# Substitutions in an antibody Fv facing ribosomal protein S18

The starting design was an antibody Fv modelled against 30S ribosomal protein S18. All structures and binding effects described here were predicted, and none was measured.

Target: MIDNIISNSVLFNKTTNSLKNDKCPLEGVDINYKNPELLRKFISKGGRILPRRLTGVCAKNQRKLCEAVKIARILALLPFAQI

Starting design: VH: DVQLQESGPSLVKPSQTLSLTCSVTGDSVTKDAYSWIRKFPGNRLEYMGYVHFKGKTDYNPSLKSRISITRDTSKNQYYLDLNSVTTEDTATYYCANLLYYYWGQGTLVTVSA VL: DIVLTQSPATLSVTPGNSVSLSCRASQSIDKDLHWYQQKSHESPRLLIKYADRLESGIPSRFSGSGSGTDFTLSINSVETEDFGMYFCQQWNSPLLTFGGGTKLEIK

Binder residues carry H: (heavy chain) or L: (light chain), and target residues have no prefix. Numbering runs sequentially along each chain.

The heavy chain met the target's loop at Y33 and K34, where H:K31, H:D32 and H:A33 made hydrogen bonds and H:F53 lay alongside. H:L99, H:Y50 and L:W91 covered the hydrophobic helix residues I71, I74 and L75. The light chain also formed salt bridges, L:D32 with K70 and L:R53 with E67. This design was the first baseline, and each variant was built on and compared with the baseline of the moment.

## Variant 1

Y to V at position H:50, with N to Y at position L:92, was predicted to be very harmful. H:Y50 had rested against L75, while L:N92 only grazed I74 and F80. The variant could not be placed reliably on the target. Valine may have been too short to replace the ring, though either substitution could have been responsible.

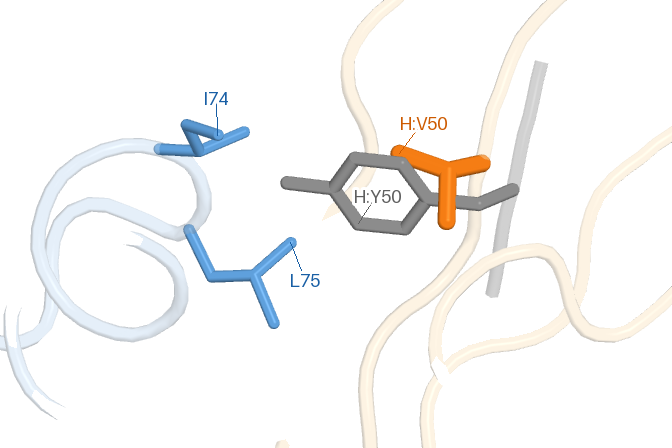
Y to V at position H:50 beside I74 and L75, with the old side chain gray, the new one orange and target residues blue. Here and below, any dashes link polar atoms that lie close in one sampled model; the text follows the consensus of the predictions, so the two can differ.

## Variant 2

With D to G at position H:32 and W to F at position L:91, computed binding fell steeply. No dependable arrangement of the complex emerged. H:D32 had hydrogen-bonded to Y33, and L:W91 had covered I74 and L75. Phenylalanine remains hydrophobic, but glycine removes a polar side chain and loosens the backbone, making it a plausible culprit.

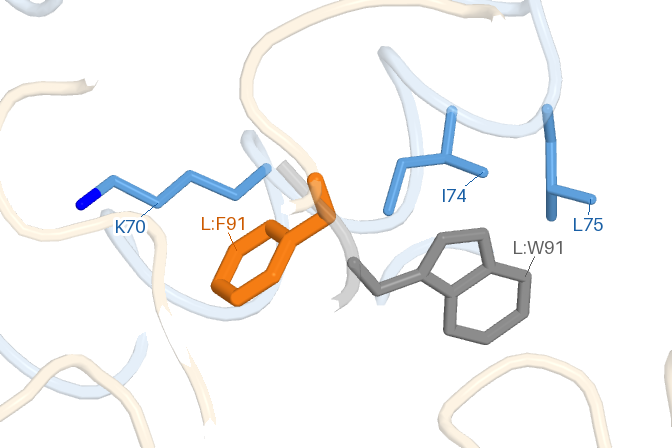
W to F at position L:91, with K70, I74 and L75.

## Variant 3

L to E at position H:99 and Y to P at position L:50 made the modelled interaction much weaker. The old residues had lain against Y33 and I71, and against E67, respectively, and the new ones could not be positioned with confidence. Burying a carboxylate among hydrophobic groups is usually costly, and proline may have distorted CDR-L2.

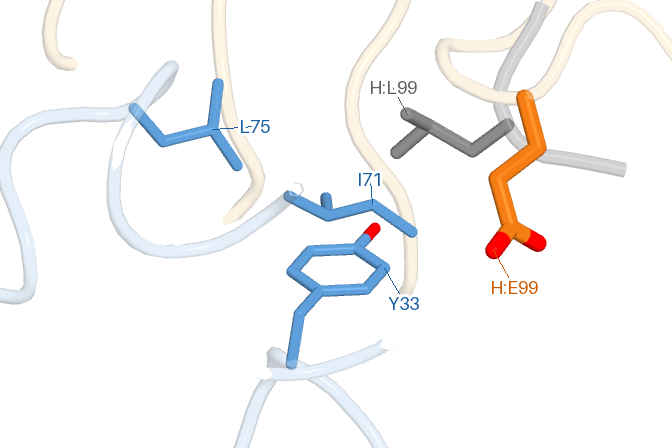
L to E at position H:99, with Y33, I71 and L75.

## Variant 4

L to V at position H:99, together with N to V at position L:92, was predicted to be helpful. H:V99 still met Y33 and I71, and L:V92, like the asparagine, only brushed I74 and F80. The gains lay elsewhere: H:D32 formed a salt bridge with K34, and H:H52 settled against L75 and hydrogen-bonded to its backbone. A smaller residue at H:99 may have let the heavy chain sit closer. This pair entered the baseline.

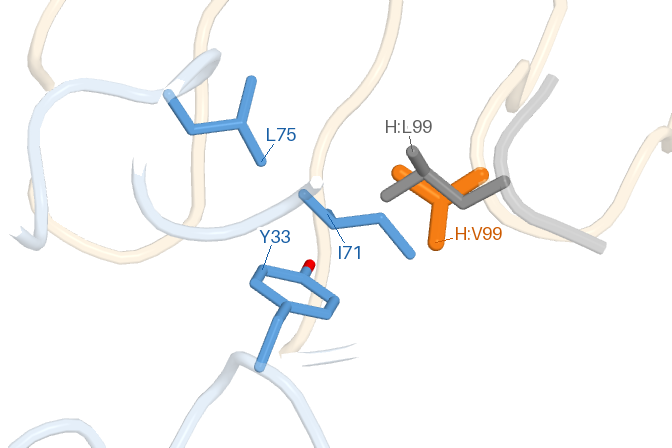
L to V at position H:99, with Y33, I71 and L75.

## Variant 5

Computed binding went up with T to A at position H:30 and K to R at position H:56. Neither residue at H:30 touched the target consistently, and H:R56 lay against A76 as the lysine had, keeping the positive charge. The contacts did not explain the gain. Both substitutions were carried forward.

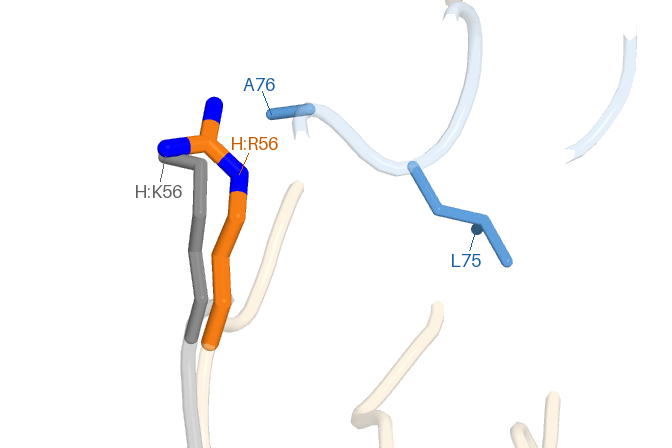
K to R at position H:56, with L75 and A76.

## Variant 6

The variant with Y to W at position H:100 and R to G at position L:53 was inferior by the score. H:Y100 had touched Y33, and L:R53 had lain against R63 while pairing with E67. Neither replacement held a stable contact, and H:D32 lost its hold on K34. Arginine's bridge to E67 may have outweighed its closeness to the like-charged R63.

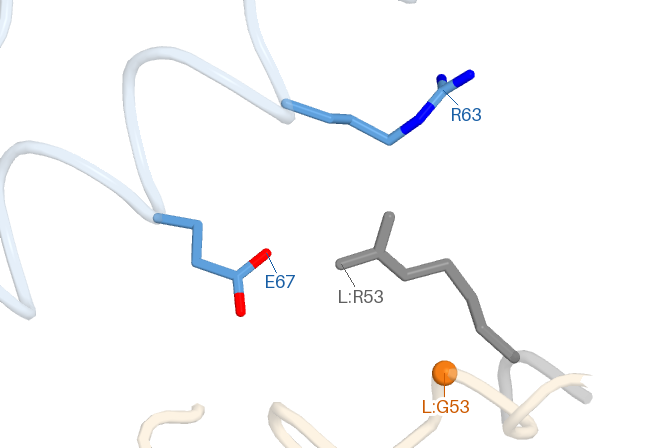
R to G at position L:53, with R63 and E67.

## Variant 7

A to G at position H:33 and H to Q at position H:52 sent computed binding sharply down. H:A33 had touched L75 and made a backbone hydrogen bond to Y33, whereas glycine merely skimmed Y33. H:Q52 kept the hydrogen bond to the L75 backbone but lost histidine's close fit against that residue. Uncovering L75 at both positions probably mattered.

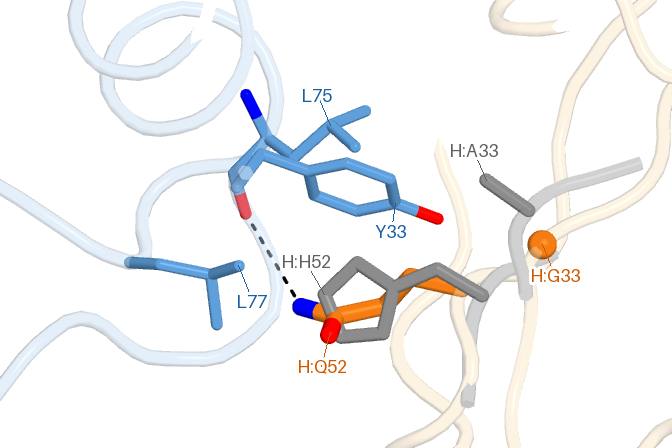
H to Q at position H:52 and A to G at position H:33, with Y33, L75 and L77.

## Variant 8

The modelled interaction weakened greatly with V to Y at position H:99 and R to Y at position L:53. H:Y99 kept Y33 and I71 and also reached N32, while H:A33 gained contact with Y33 and L:W91 with I71. However, L:Y53 let go of R63 and E67, H:K31 lost its backbone hydrogen bond to K34, and H:Y100 left Y33. The added hydrophobic contact apparently could not make up for these losses.

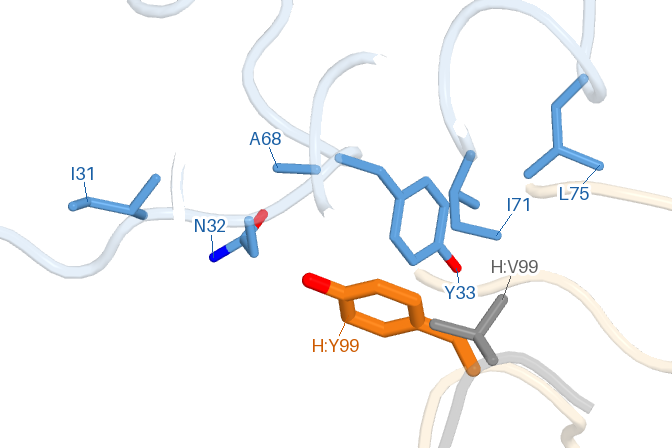
V to Y at position H:99, with I31, N32, Y33, A68, I71 and L75.

## Variant 9

D to T at position L:30, paired with P to M at position L:94, was predicted to be harmful. The aspartate's faint contact with K70 vanished. Proline had grazed I74 and F80, but methionine grazed only I74. Such marginal contacts explain little, though a negative charge near K70 or proline's rigidity may have been useful.

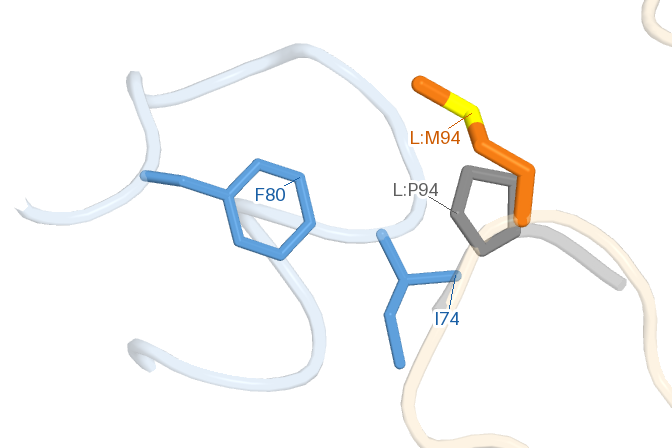
P to M at position L:94, with I74 and F80.

## Variant 10

K to D at position H:31 and Y to N at position L:50 were predicted to be harmless, with essentially no change. The hydrogen bond from H:31 to K34 survived the charge reversal, as a backbone bond can. L:N50 touched E67 more lightly than tyrosine had. The pair was not adopted.

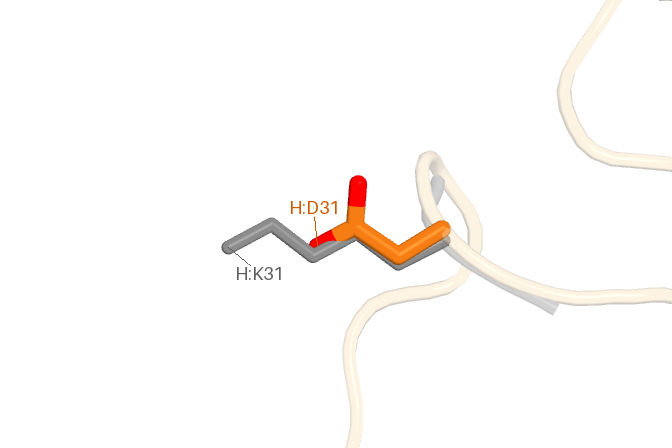
K to D at position H:31, with no target residue near enough to be drawn.

## Variant 11

With W to V at position L:91 and L to P at position L:95, the modelled interaction got stronger. Tryptophan had covered I74 and L75, but valine only brushed I74, and L:95 had no lasting contact before or after. H:Y50 now lay against I74 and hydrogen-bonded to its backbone, and the framework residue L:K49 formed a salt bridge with E67. Meanwhile H:D32 lost K34, and H:A33 lost its hydrogen bond to Y33.

A smaller, stiffer CDR-L3 may have allowed the helix to reseat, although the two substitutions were never separated. This variant became the baseline.

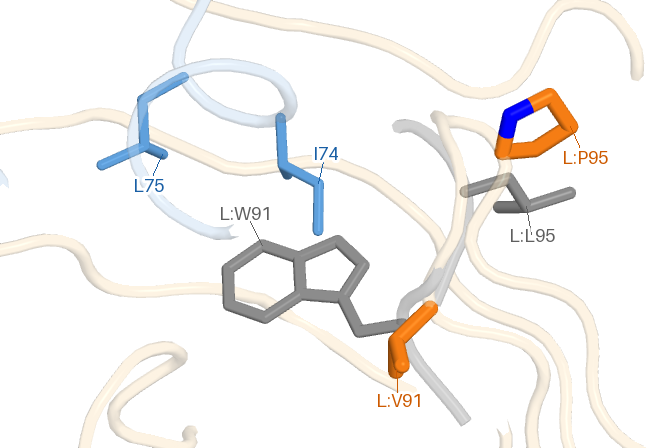
W to V at position L:91 and L to P at position L:95, with I74 and L75.

## Variant 12

Y to F at position H:50 and V to Y at position L:92 lowered computed binding. Lacking the hydroxyl, H:F50 stayed against L75 but lost both the hydrogen bond and the side-on contact with I74. L:Y92 remained marginal at I74 and F80. H:H52 gained L77 but lost its bond to the L75 backbone, and L:P94 replaced L:S93 against F80. The missing backbone bonds offer a likely explanation.

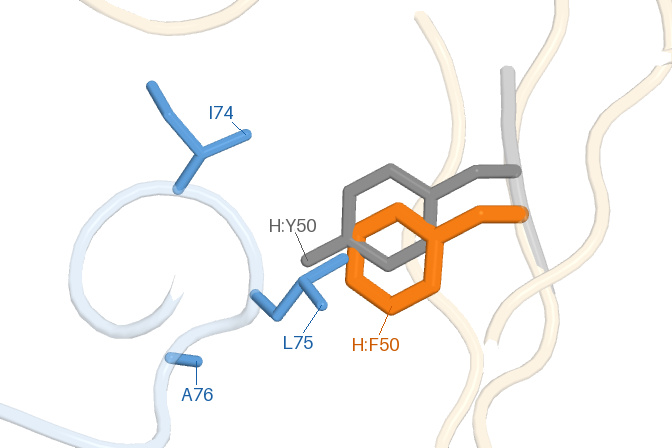
Y to F at position H:50, with I74, L75 and A76.

## Variant 13

Y to H at position L:50, combined with P to L at position L:94, was inferior by the score. Tyrosine had by now spanned E67 and K70, whereas histidine reached only E67. L:L94 still touched I74, but L:S93 left F80 and L:L96 left I74. Since asparagine at L:50 had been tolerated in an earlier baseline, a change in CDR-L3 shape seems the more likely cause.

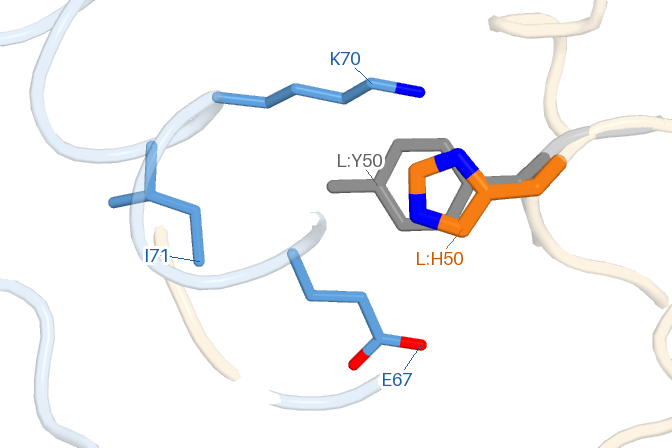
Y to H at position L:50, with E67, K70 and I71.

## Variant 14

F to E at position H:53 and R to V at position L:53 were predicted to be strongly harmful. Phenylalanine had nestled among Y33, K34 and L77, but glutamate only skimmed the first two. L:V53 reached neither R63 nor E67. Contacts from H:Y50 to I74, H:H52 to the L75 backbone and H:R56 to A76 also disappeared. An opposite charge near K34 was probably a poor replacement for a broad hydrophobic ring.

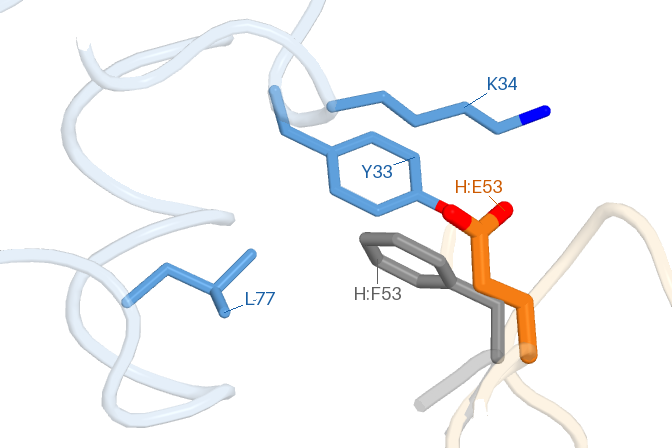
F to E at position H:53, with Y33, K34 and L77.

## Variant 15

Computed binding dropped far with A to L at position H:33 and Y to H at position H:50. Both old residues had touched L75, and the tyrosine had also bonded to the I74 backbone. The variant's placement was too uncertain to read contacts from. Leucine may have crowded L75, and histidine is shorter than tyrosine.

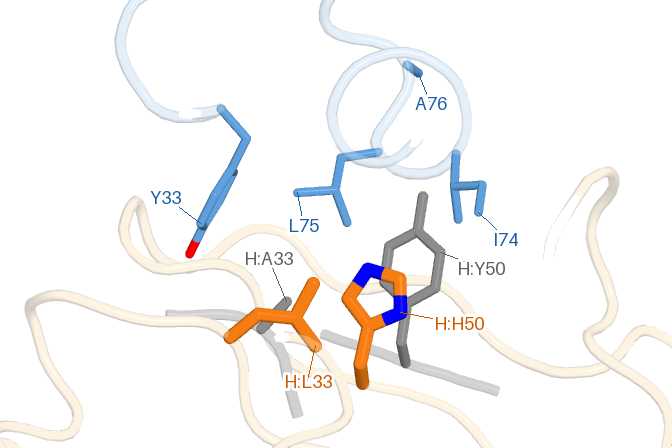
Y to H at position H:50 and A to L at position H:33, with Y33, I74, L75 and A76.

## Variant 16

D to F at position H:32 and F to M at position H:53 left the modelled interaction far weaker. No trustworthy binding geometry was found. The pair removed the aspartate that hydrogen-bonded to Y33 and the ring that met Y33, K34 and L77, so the target loop probably lost polar and hydrophobic support together.

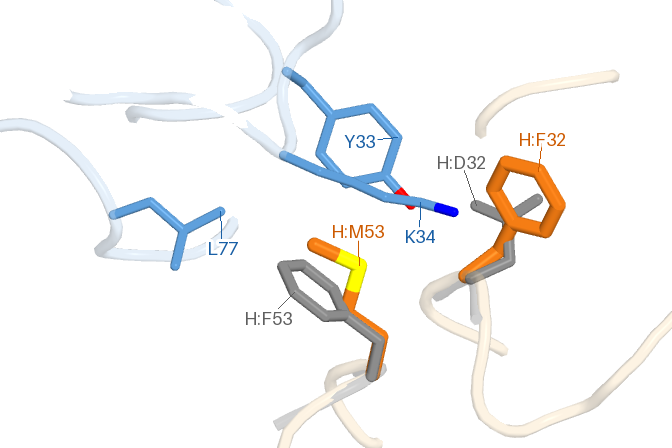
F to M at position H:53 and D to F at position H:32, laid onto the earlier design's pose, with Y33, K34 and L77.

## Variant 17

K to R at position H:31 with L to E at position L:96 was far inferior by the score. H:R31 retained the backbone bond to K34. L:E96 still lay against I74, but put a charge on that hydrophobic surface, the likelier source of trouble. H:Y50 loosened against I74, and H:H52 lost its bond to the L75 backbone.

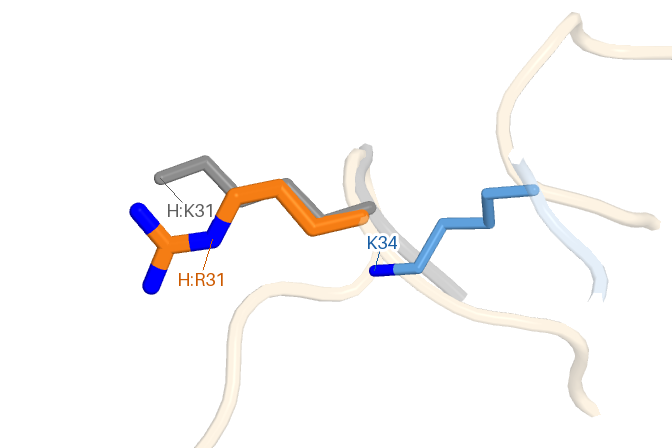
K to R at position H:31, with K34.

## Variant 18

D to E at position H:32 and A to G at position H:33 were predicted to be severely harmful. The old residues had hydrogen-bonded to Y33 and touched L75, respectively, and the variant had no reliable placement. Glutamate keeps the charge but lengthens the side chain, while glycine removes the methyl group. Either could have unsettled CDR-H1.

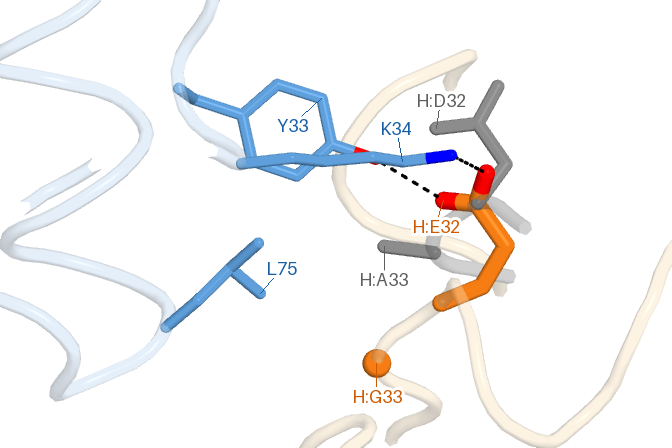
D to E at position H:32 and A to G at position H:33, with Y33, K34 and L75.

## The final design

The best design was variant 11, which also carried the substitutions from variants 4 and 5. Its predicted binding was far better than that of the starting design, with moderate confidence in the modelled interface.

Final design: VH: DVQLQESGPSLVKPSQTLSLTCSVTGDSVAKDAYSWIRKFPGNRLEYMGYVHFKGRTDYNPSLKSRISITRDTSKNQYYLDLNSVTTEDTATYYCANLVYYYWGQGTLVTVSA VL: DIVLTQSPATLSVTPGNSVSLSCRASQSIDKDLHWYQQKSHESPRLLIKYADRLESGIPSRFSGSGSGTDFTLSINSVETEDFGMYFCQQVVSPPLTFGGGTKLEIK

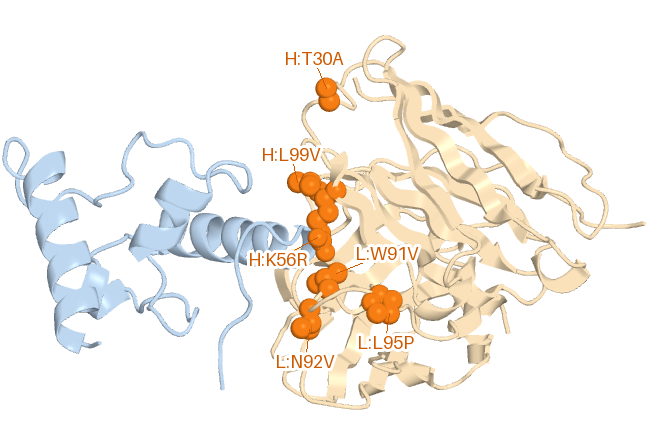
The whole final complex, with the target pale blue, the binder pale orange and side chains that differ from the start as orange spheres.

## What this target wants from a binder

Because substitutions came in pairs, preferences at single positions are inferences. Around I71, I74 and L75, the predictions favor a close hydrophobic fit: alanine at H:33, valine at H:99, leucine at L:96, and a CDR-L3 with valines at L:91 and L:92 and prolines at L:94 and L:95. They also favor rings that can hydrogen-bond to the helix backbone, as H:Y50 and H:H52 did.

At the Y33 and K34 loop, the predictions favor aspartate at H:32 and phenylalanine at H:53, while H:31 bonded through its backbone and appeared more tolerant. The charged part of the helix was matched by L:R53 and L:K49 opposite E67, and by L:D32 opposite K70.

The predictions argue against glutamate at the hydrophobic contacts H:53, H:99 and L:96, glycine at H:32 or H:33, and replacing H:Y50 or L:R53. Added bulk at H:33, H:99 or L:92 likewise appeared only in variants with weaker computed binding.